The target was the flagellar protein FlgN from Clostridia, possibly a single domain of it.

Target sequence: MRRRGITVGNREFASVLIEVMQEQLEAYRTLLHIGNKKTDVLVKGDIKTLNEITEQEQNLILKLGKLEDERFELVKQIAKLHNKNASEVKADFFKAILDEEEAELFATIHDDLKTVLLEIEEQNRRNEKLIKNALEYINFSIKLFTDTGVSKANYGADGVNAKKAFHFIDKQA

Starting binder sequence: MVDRFSDFDDFWWLFERFKRFTPQIRRFSRRSSPSSDEEPLPRKEKLIYQLLLLILIGYPIRSWIDT

In silico complex, binder last:
């Protein structure tokens, strides 16, 4: 259990941040592994395995959401201590305020996170194409997924297409 | 700050909707058993839900790549 109530300044927040990032790294690595299995399951139409994978993904997404909230709060607290906006507190800043040992650990975890996230982004792109093809085969023509730039909309439309998908799902529930 | 605040609100909205729909999707998954004679309507909803999962997974990646 992390000790959020301990306020001792820069190093304690940085140590907790590194722990949160380590937890994020492990969760994203597991998510990447599951996502690779998902590609095969979608092709085969193996509904039982898809349900198991989906449940695992749901749990990881919930955990990652909580970890991202915690990371964001820690960045805000560190920025406040240094009289900066949270947007000004980036990896180079953290490397400058940490001692050599912690800075090396932070840099390693940050690089590993960047690597796994780029792999997940590519995997998402592949799985997105498979899902769209399956939907097109079913002649699913509801506007959300036939709009121009759907793949861009998943990352760049700031959730507009996701809101349409939720409305569709709500209708079915 | 403003850009990140706006993006965070959209992510939070998606995340709360995801939490709300999770039990409903699991219930639909049970009805998609191969031994069922029911219409495979949950298959389309599962595929749409899979796109939502991809969005939720991918949304915070941009924030991390820039850090």
């Amino acid at each position: 259990m992390r000790r959020r109530g301990i306020t001792v300044g820069n190093r304690e927040f940085a140590s907790v941040l590194i722990e949160v990032m380590q937890e994020q790294l492990e969760a994203y690595r597991t998510l990447l592994h599951i996502g690779n299995k998902k590609t095969d399951v979608l092709v085969k139409g193996d509904i039982k395995t898809l349900n198991e994978i989906t449940e695992q993904e749901q749990n990881l997404i919930l955990k990652l959401g909580k970890l991202e909230d915690e990371r964001f709060e820690l960045v805000k607290q560190i920025a406040k201590l240094h009289n900066k906006n949270a947007s000004e507190v980036k990896a180079d800043f953290f490397k400058a305020i940490l001692d050599e040992e912690e800075a090396e650990l932070f840099a390693t975890i940050h690089d590993d996170l960047k690597t796994v996230l780029l792999e997940i982004e590519e995997q998402n792109r592949r799985n997105e194409k498979l899902i769209k093809n399956a939907l097109e085969y079913i002649n699913f023509s509801i506007k959300l997924f036939t709009d121009t730039g759907v793949s861009k909309a998943n990352y760049g439309a700031d959730g507009v297409n996701a809101k349409k998908a939720f409305h569709f799902i709500d209708k079915q529930a | 700050m403003v850009d990140r605040f706006s993006d965070f609100d959209d992510f939070w909205w998606l995340f709360e909707r995801f939490k709300r729909f999770t039990p409903q999707i699991r219930r639909f998954s049970r009805r998609s058993s191969p031994s069922s004679d029911e219409e495979p309507l949950p298959r389309k909803e599962k595929l749409i839900y899979q796109l939502l999962l991809l969005i939720l997974i991918g949304y915070p990646i941009r924030s991390w790549i820039d850090t």

All structures and all shifts in binding described here were computed, and none was checked by experiment.

The first step put glutamine in place of Arg43, in the binder's second helix, and predicted binding was essentially unchanged. The starting design could not be placed reliably on FlgN. Gln43 was modelled against target Ile47, but this brought no evident benefit, and the starting design remained the parent.

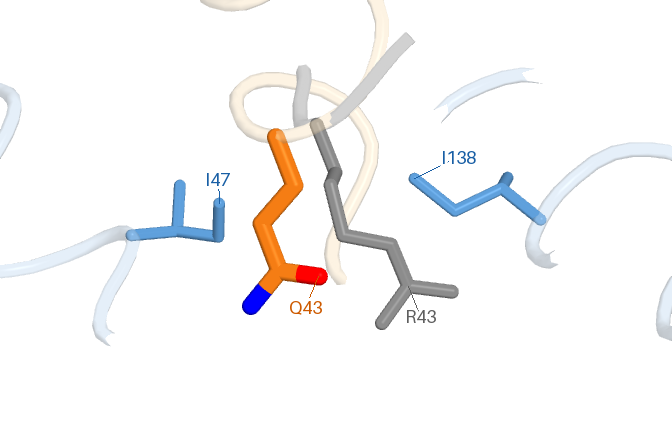
Glutamine in place of binder Arg43 beside target Ile47 and Ile138, with the old side chain gray, the new one orange and target residues blue. Here and below, any dashes link polar atoms that lie close in one sampled model; the discussion ignores those that don't recur across predictions.

Tyrosine in place of both Leu54 and Arg62, in the same helix, gave weaker predicted binding. Neither parent nor variant had a dependable position on the target, so no contact could explain the decline. Both changes were discarded.

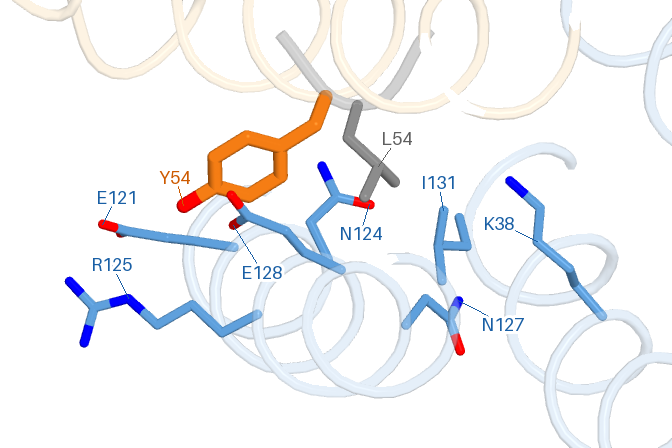
Tyrosine in place of binder Leu54, with target residues including Asn124, Glu128 and Ile131.

Predicted binding was also weaker with arginine in place of Gln50 and asparagine in place of Ile61. The pair added a charge to the second helix and removed a hydrophobic side chain, but the docking stayed uncertain and the cause unresolved. The parent was retained.

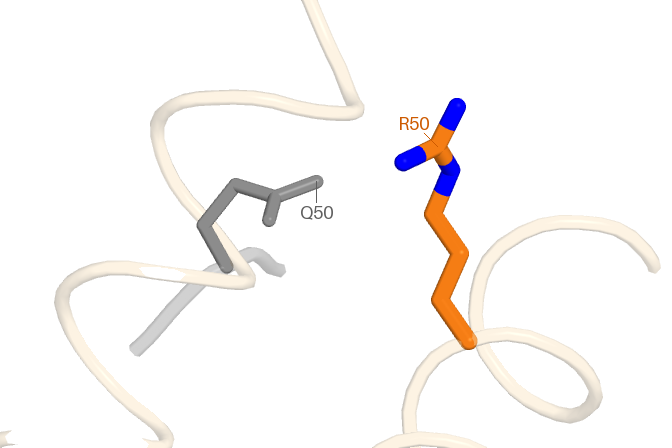
Arginine in place of binder Gln50, with the old binder overlaid on the new pose and no target residue near enough to draw.

Methionine in place of Phe18, in the first helix, made little difference to predicted binding. The flexible new side chain lay against target Phe166, though the parent offered no reliable contacts for comparison. The change was not kept.

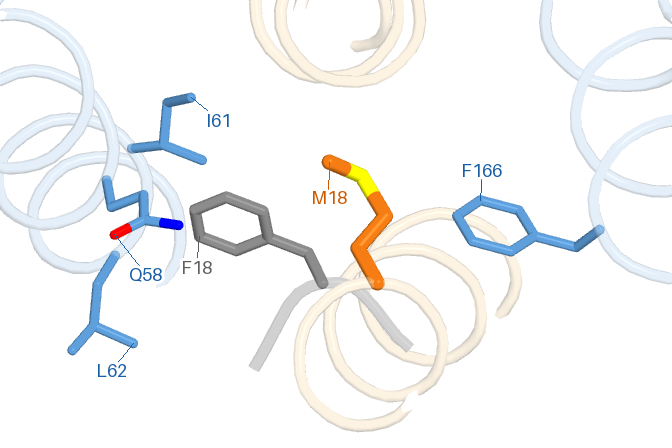
Methionine in place of binder Phe18, with target Gln58, Ile61, Leu62 and Phe166.

With glycine in place of Asp66, at the end of the second helix, predicted binding again stayed level. Removing the acidic side chain left the binder's placement as uncertain as before, and aspartate was retained.

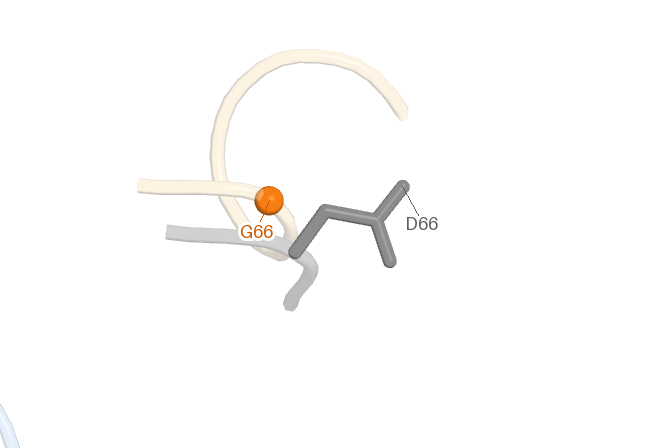
Glycine in place of binder Asp66, with no target residue within drawing range.

The next step put leucine in place of Pro60, and predicted binding became much stronger. The binder now had a defined position, with Leu60 resting on target Tyr28, Ile61 and Leu64. Proline lacks the amide hydrogen needed for regular helical bonding, so leucine probably both steadied the second helix and supplied a side chain suited to this hydrophobic patch. This design became the parent.

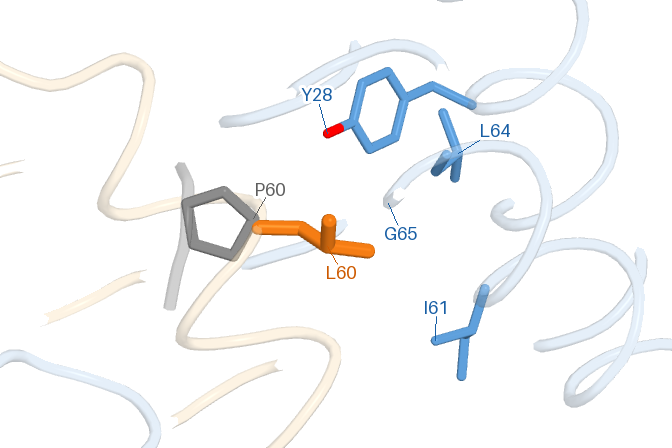
Leucine in place of binder Pro60, with target Tyr28, Ile61, Leu64 and Gly65.

Tyrosine in place of both Phe5 and Phe11 left predicted binding much weaker. In the binder's opening loop, Phe5 had lain against target Phe72 and Lys76, whereas Tyr5 only grazed Phe72. In the first helix, Phe11 had covered target Ile61 and Gly65, but Tyr11 found no lasting partner. The binder moved, separating its Phe8 from target Gly65 and Glu68, and its Leu60 from target Tyr28. An added hydroxyl may have been hard to bury on the nonpolar surface, although neither change was tested alone. Both were dropped.

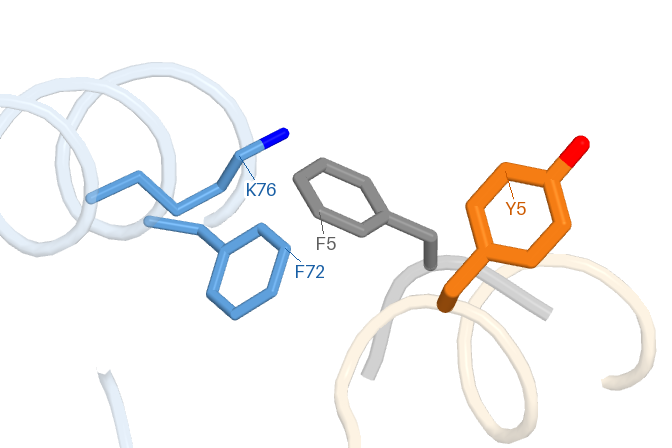
Tyrosine in place of binder Phe5, with target Phe72 and Lys76.

Histidine in place of Leu60 likewise made predicted binding much weaker. Leucine's packing on target Tyr28, Ile61 and Leu64 gave way to an uncertain docking. This suggested that removing proline had not been sufficient, and that the patch needed a nonpolar partner rather than a polar ring. Leucine stayed.

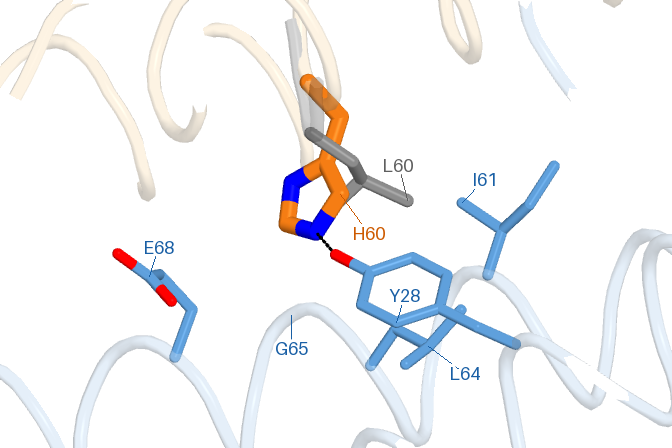
Histidine in place of binder Leu60, with target residues including Tyr28, Ile61 and Leu64.

Predicted binding scarcely moved with leucine in place of Phe15 and methionine in place of Arg62. Phe15, in the first helix, had spanned target Gln58, Ile61 and Leu62, while the smaller leucine reached only Leu62. Binder position 62 made no persistent contact in either form. As the binder shifted, its Leu53 met target Ile61, but its Phe18 left target Gln58 and its Trp64 stopped packing on target Gln24. Gains and losses may have balanced, and the parent stood.

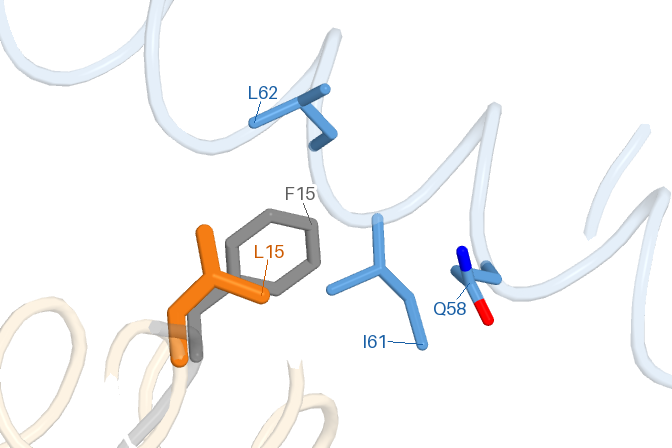
Leucine in place of binder Phe15, with target Gln58, Ile61 and Leu62.

Aspartate in place of Trp64 produced far weaker predicted binding. From the second helix, the tryptophan had nestled among target Met21, Gln24, Arg71, Leu113 and Leu117, and without it no reliable complex emerged. A short, charged side chain could presumably neither fill this largely hydrophobic site nor tolerate burial there. Tryptophan was kept as an apparent anchor.

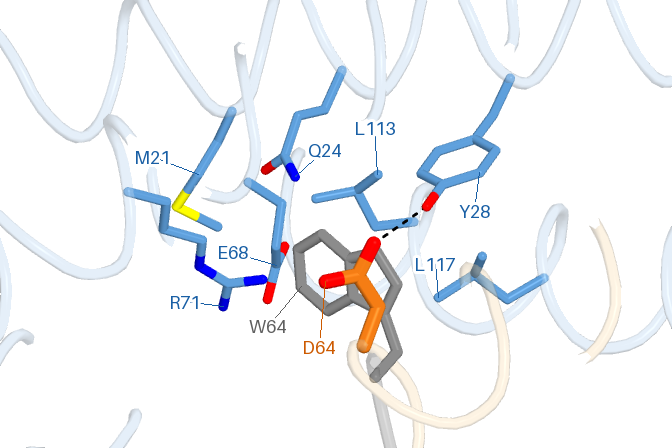
Aspartate in place of binder Trp64, with target residues including Met21, Gln24, Arg71, Leu113 and Leu117.

When the binder carried isoleucine in place of Leu60 and alanine in place of Arg62, predicted binding was weaker. Ile60 still touched target Tyr28 and Leu64 but missed target Ile61, which binder Leu53 now contacted. Binder Thr67 moved its hydrogen bond from target His110 to Arg71, and position 62 remained unengaged. Isoleucine, branched close to the backbone, may have fitted less well than leucine, but a cost from losing the arginine could not be excluded. Neither change was adopted.

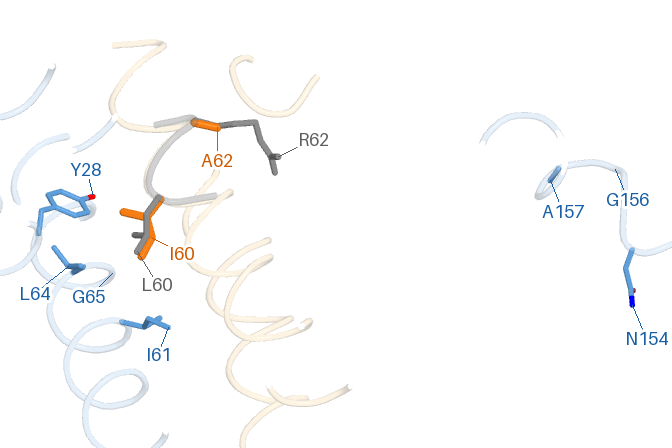
Isoleucine in place of binder Leu60 and alanine in place of Arg62, with target residues including Tyr28, Ile61, Leu64 and Asn154.

Tryptophan in place of Phe5, together with arginine in place of Lys46, left predicted binding about the same. Trp5 kept the contact with target Phe72 but not Lys76, and Arg46, in the second helix, leaned on target Ile47 as lysine had. Binder Leu51 gained target Phe145, while binder Arg4 lost its salt bridge to target Glu68 and binder Thr67 its hydrogen bond to target His110. Each change preserved the chemical character of its position, perhaps explaining the flat result, and the parent was unchanged.

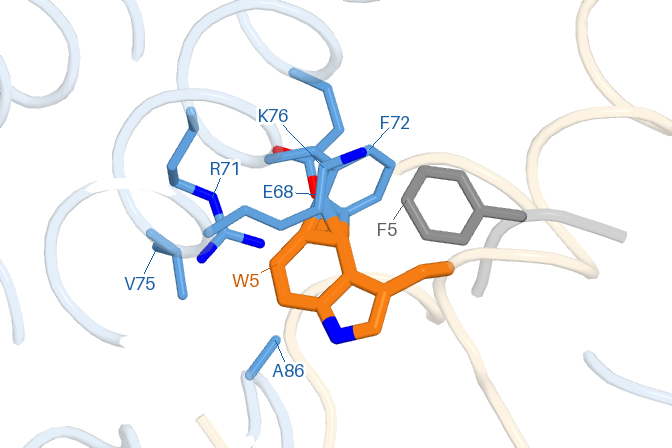
Tryptophan in place of binder Phe5, with target residues including Phe72, Val75 and Lys76.

Stronger predicted binding followed from glutamate in place of Ser36 and isoleucine in place of Lys46. Position 36, in the loop between the binder's helices, had no stable contact before or after. Whereas Lys46 had touched only target Ile47, Ile46 also reached target Leu50 and Asn51, a plausible advantage for a nonpolar side chain, though the pair was not separated. The binder resettled, with its Leu41 on target Ile47, its Leu53 on target Glu57 and its Gln50 hydrogen-bonded to that glutamate. Binder Arg4 lost its salt bridge to target Glu68 but also escaped the like charge of target Arg71, and binder Ile61 left target Ile120. Both changes passed into the new parent.

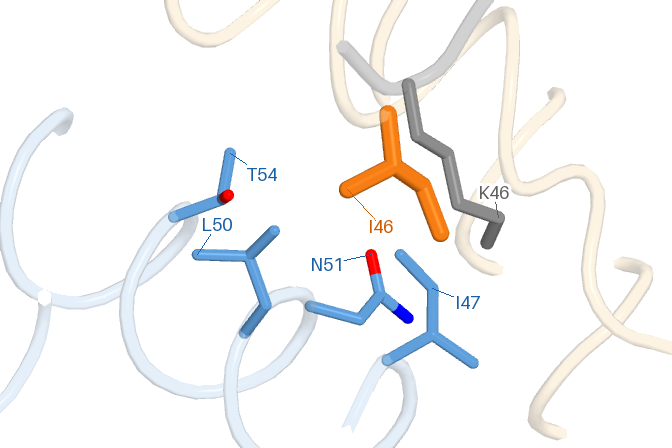
Isoleucine in place of binder Lys46, with target Ile47, Leu50, Asn51 and Thr54.

Isoleucine in place of Phe8 and tyrosine in place of Phe18, both in the first helix, made predicted binding stronger still. Ile8 packed against target Glu68 as phenylalanine had. Phe18 had only brushed target Gln58, whereas Tyr18 both lay against it and formed a hydrogen bond. Binder Leu53 also reached that glutamine and binder Ile61 gained target Leu117 and Ile120, while binder Phe15 left target Gln58 and binder Leu41 and Ile46 left target Ile47. Pairing a hydroxyl with the glutamine amide may have helped, but so may the change at position 8. Both were carried forward.

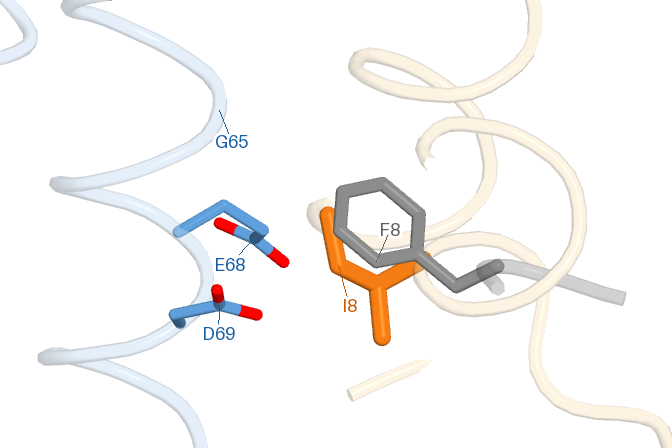
Isoleucine in place of binder Phe8, with target Gly65, Glu68 and Asp69.

Predicted binding was much weaker with aspartate in place of Leu14 and arginine in place of Phe15. Position 14 had no regular partner in either form, but Phe15 had covered target Ile61 and Leu62, and arginine held neither. The binder shifted, and its Ile8, Phe11 and Trp12 lost packing on target Glu68, Gly65 and Leu62, respectively. New contacts from binder Tyr49 to target Thr54 and Gln58, and from the backbone of binder Leu54 to target Asn124, evidently did not compensate. The added charges probably disrupted the first helix's hydrophobic face, and both were rejected.

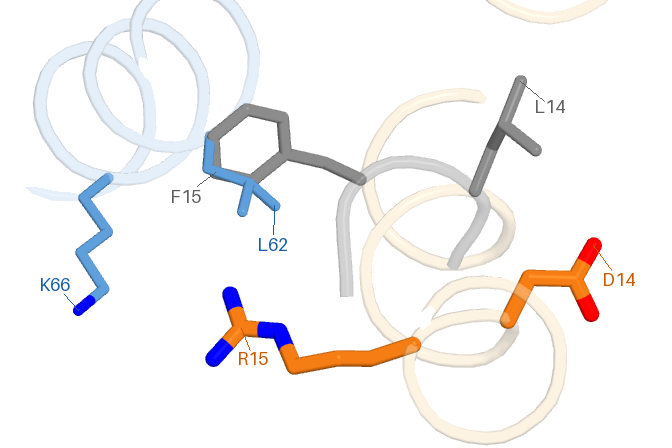
Arginine in place of binder Phe15 and aspartate in place of Leu14, with the old binder overlaid on the new pose beside target Leu62 and Lys66.

Leucine in place of Pro40 and asparagine in place of Thr67 had little effect on predicted binding. In the connecting loop, Leu40 skimmed target Ile138 and Ile142, where proline had made no sustained contact. At the binder's C-terminus, Asn67 kept threonine's packing on target Phe72 but lost its hydrogen bond to target Arg71. These peripheral differences appeared minor or mutually offsetting, and the parent was kept.

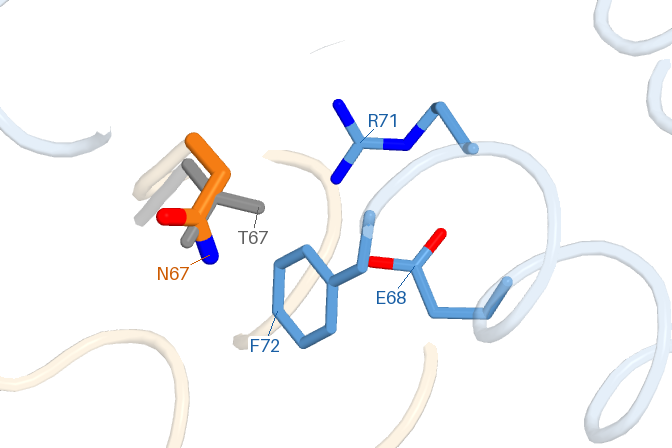
Asparagine in place of binder Thr67, with target Glu68, Arg71 and Phe72.

With arginine in place of Phe21 and aspartate in place of Leu41, predicted binding became far weaker. Neither original residue, in the first helix and connecting loop respectively, had held the target consistently, and of the replacements only Asp41 came into faint contact, with target Ile138. Yet the binder moved: its Ile8 left target Glu68 and its Phe11 left target Ile61 and Gly65, while its Phe5, Phe15 and Ile48 gained target Asp69, Gln58 and Leu135, respectively. Contacts at the changed positions did not explain the loss, which might have reflected disturbed packing within the binder. The pair was discarded.

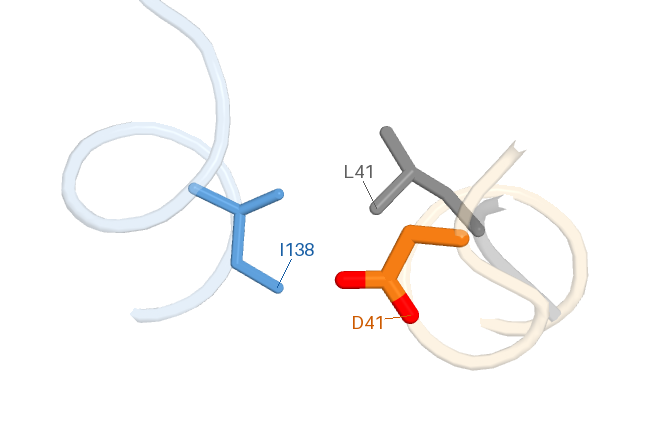
Aspartate in place of binder Leu41, with target Ile138.

Alanine in place of Leu54 left predicted binding roughly level. Leucine had rested on target Asn124 and Glu128; alanine still touched Glu128 and made a backbone hydrogen bond to Asn124. Binder Leu41 gained target Ile47 and Lys48, binder Ile46 regained target Ile47, and binder Ile61 lost target Leu117. This polar stretch of FlgN seemed not to require a large side chain, but the change offered no clear advantage and was not kept.

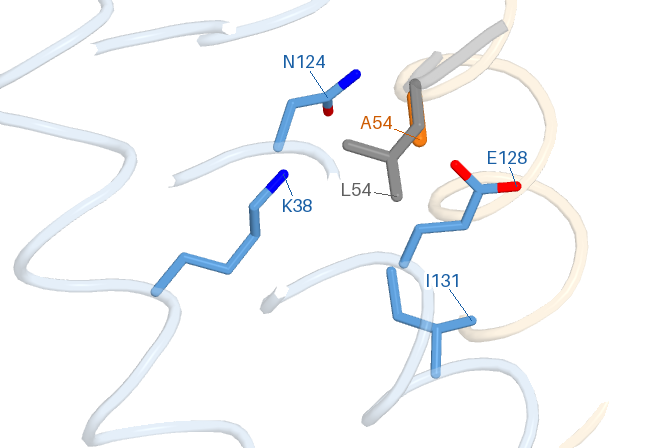
Alanine in place of binder Leu54, with target Lys38, Asn124, Glu128 and Ile131.

The best design therefore carried isoleucine in place of Phe8, tyrosine in place of Phe18, glutamate in place of Ser36, isoleucine in place of Lys46 and leucine in place of Pro60. Its predicted binding was much stronger than that of the starting design, and its interface was modelled with confidence.

Final binder sequence: MVDRFSDIDDFWWLFERYKRFTPQIRRFSRRSSPSEDEEPLPRKEILIYQLLLLILIGYLIRSWIDT

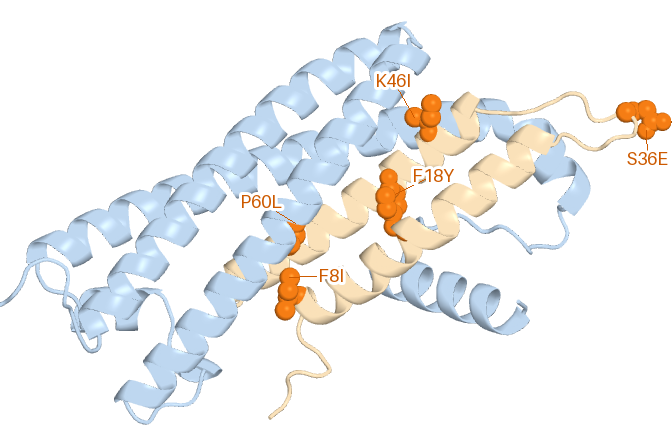
The whole final complex, with FlgN pale blue, the binder pale orange and side chains that differ from the start as orange spheres.

Overall, the predictions favored a binder that laid two largely hydrophobic helical faces against FlgN. The clearest preferences were in the binder's second helix: leucine at position 60, beside target Leu64, and the large aromatic Trp64, against target Arg71, Leu113 and Leu117 and hydrogen-bonded to Gln24. In the final model, binder Leu47 and Leu51 also covered target Ile131 and Leu135, binder Leu53, Leu56 and Ile57 gathered around target Ile61, and binder Ile61 met target Leu117 and Ile120. In the first helix, binder Phe11, Trp12 and Phe15 together covered target Ile61, Leu62 and Gly65. Paired changes further suggested a nonpolar side chain at binder position 46, facing target Leu50.

Polar groups appeared best placed where they had partners, as binder Tyr18 had in target Gln58, and binder Gln50 in target Lys38, Thr54 and Glu57. The predictions argued against proline or histidine at binder position 60 and aspartate at 64. Less directly, because the changes came in pairs, they also disfavored tyrosines at positions 5 and 11, and charges in place of the hydrophobic residues at 14 and 15 or at 21 and 41, even though some of those residues made no lasting contact with the target.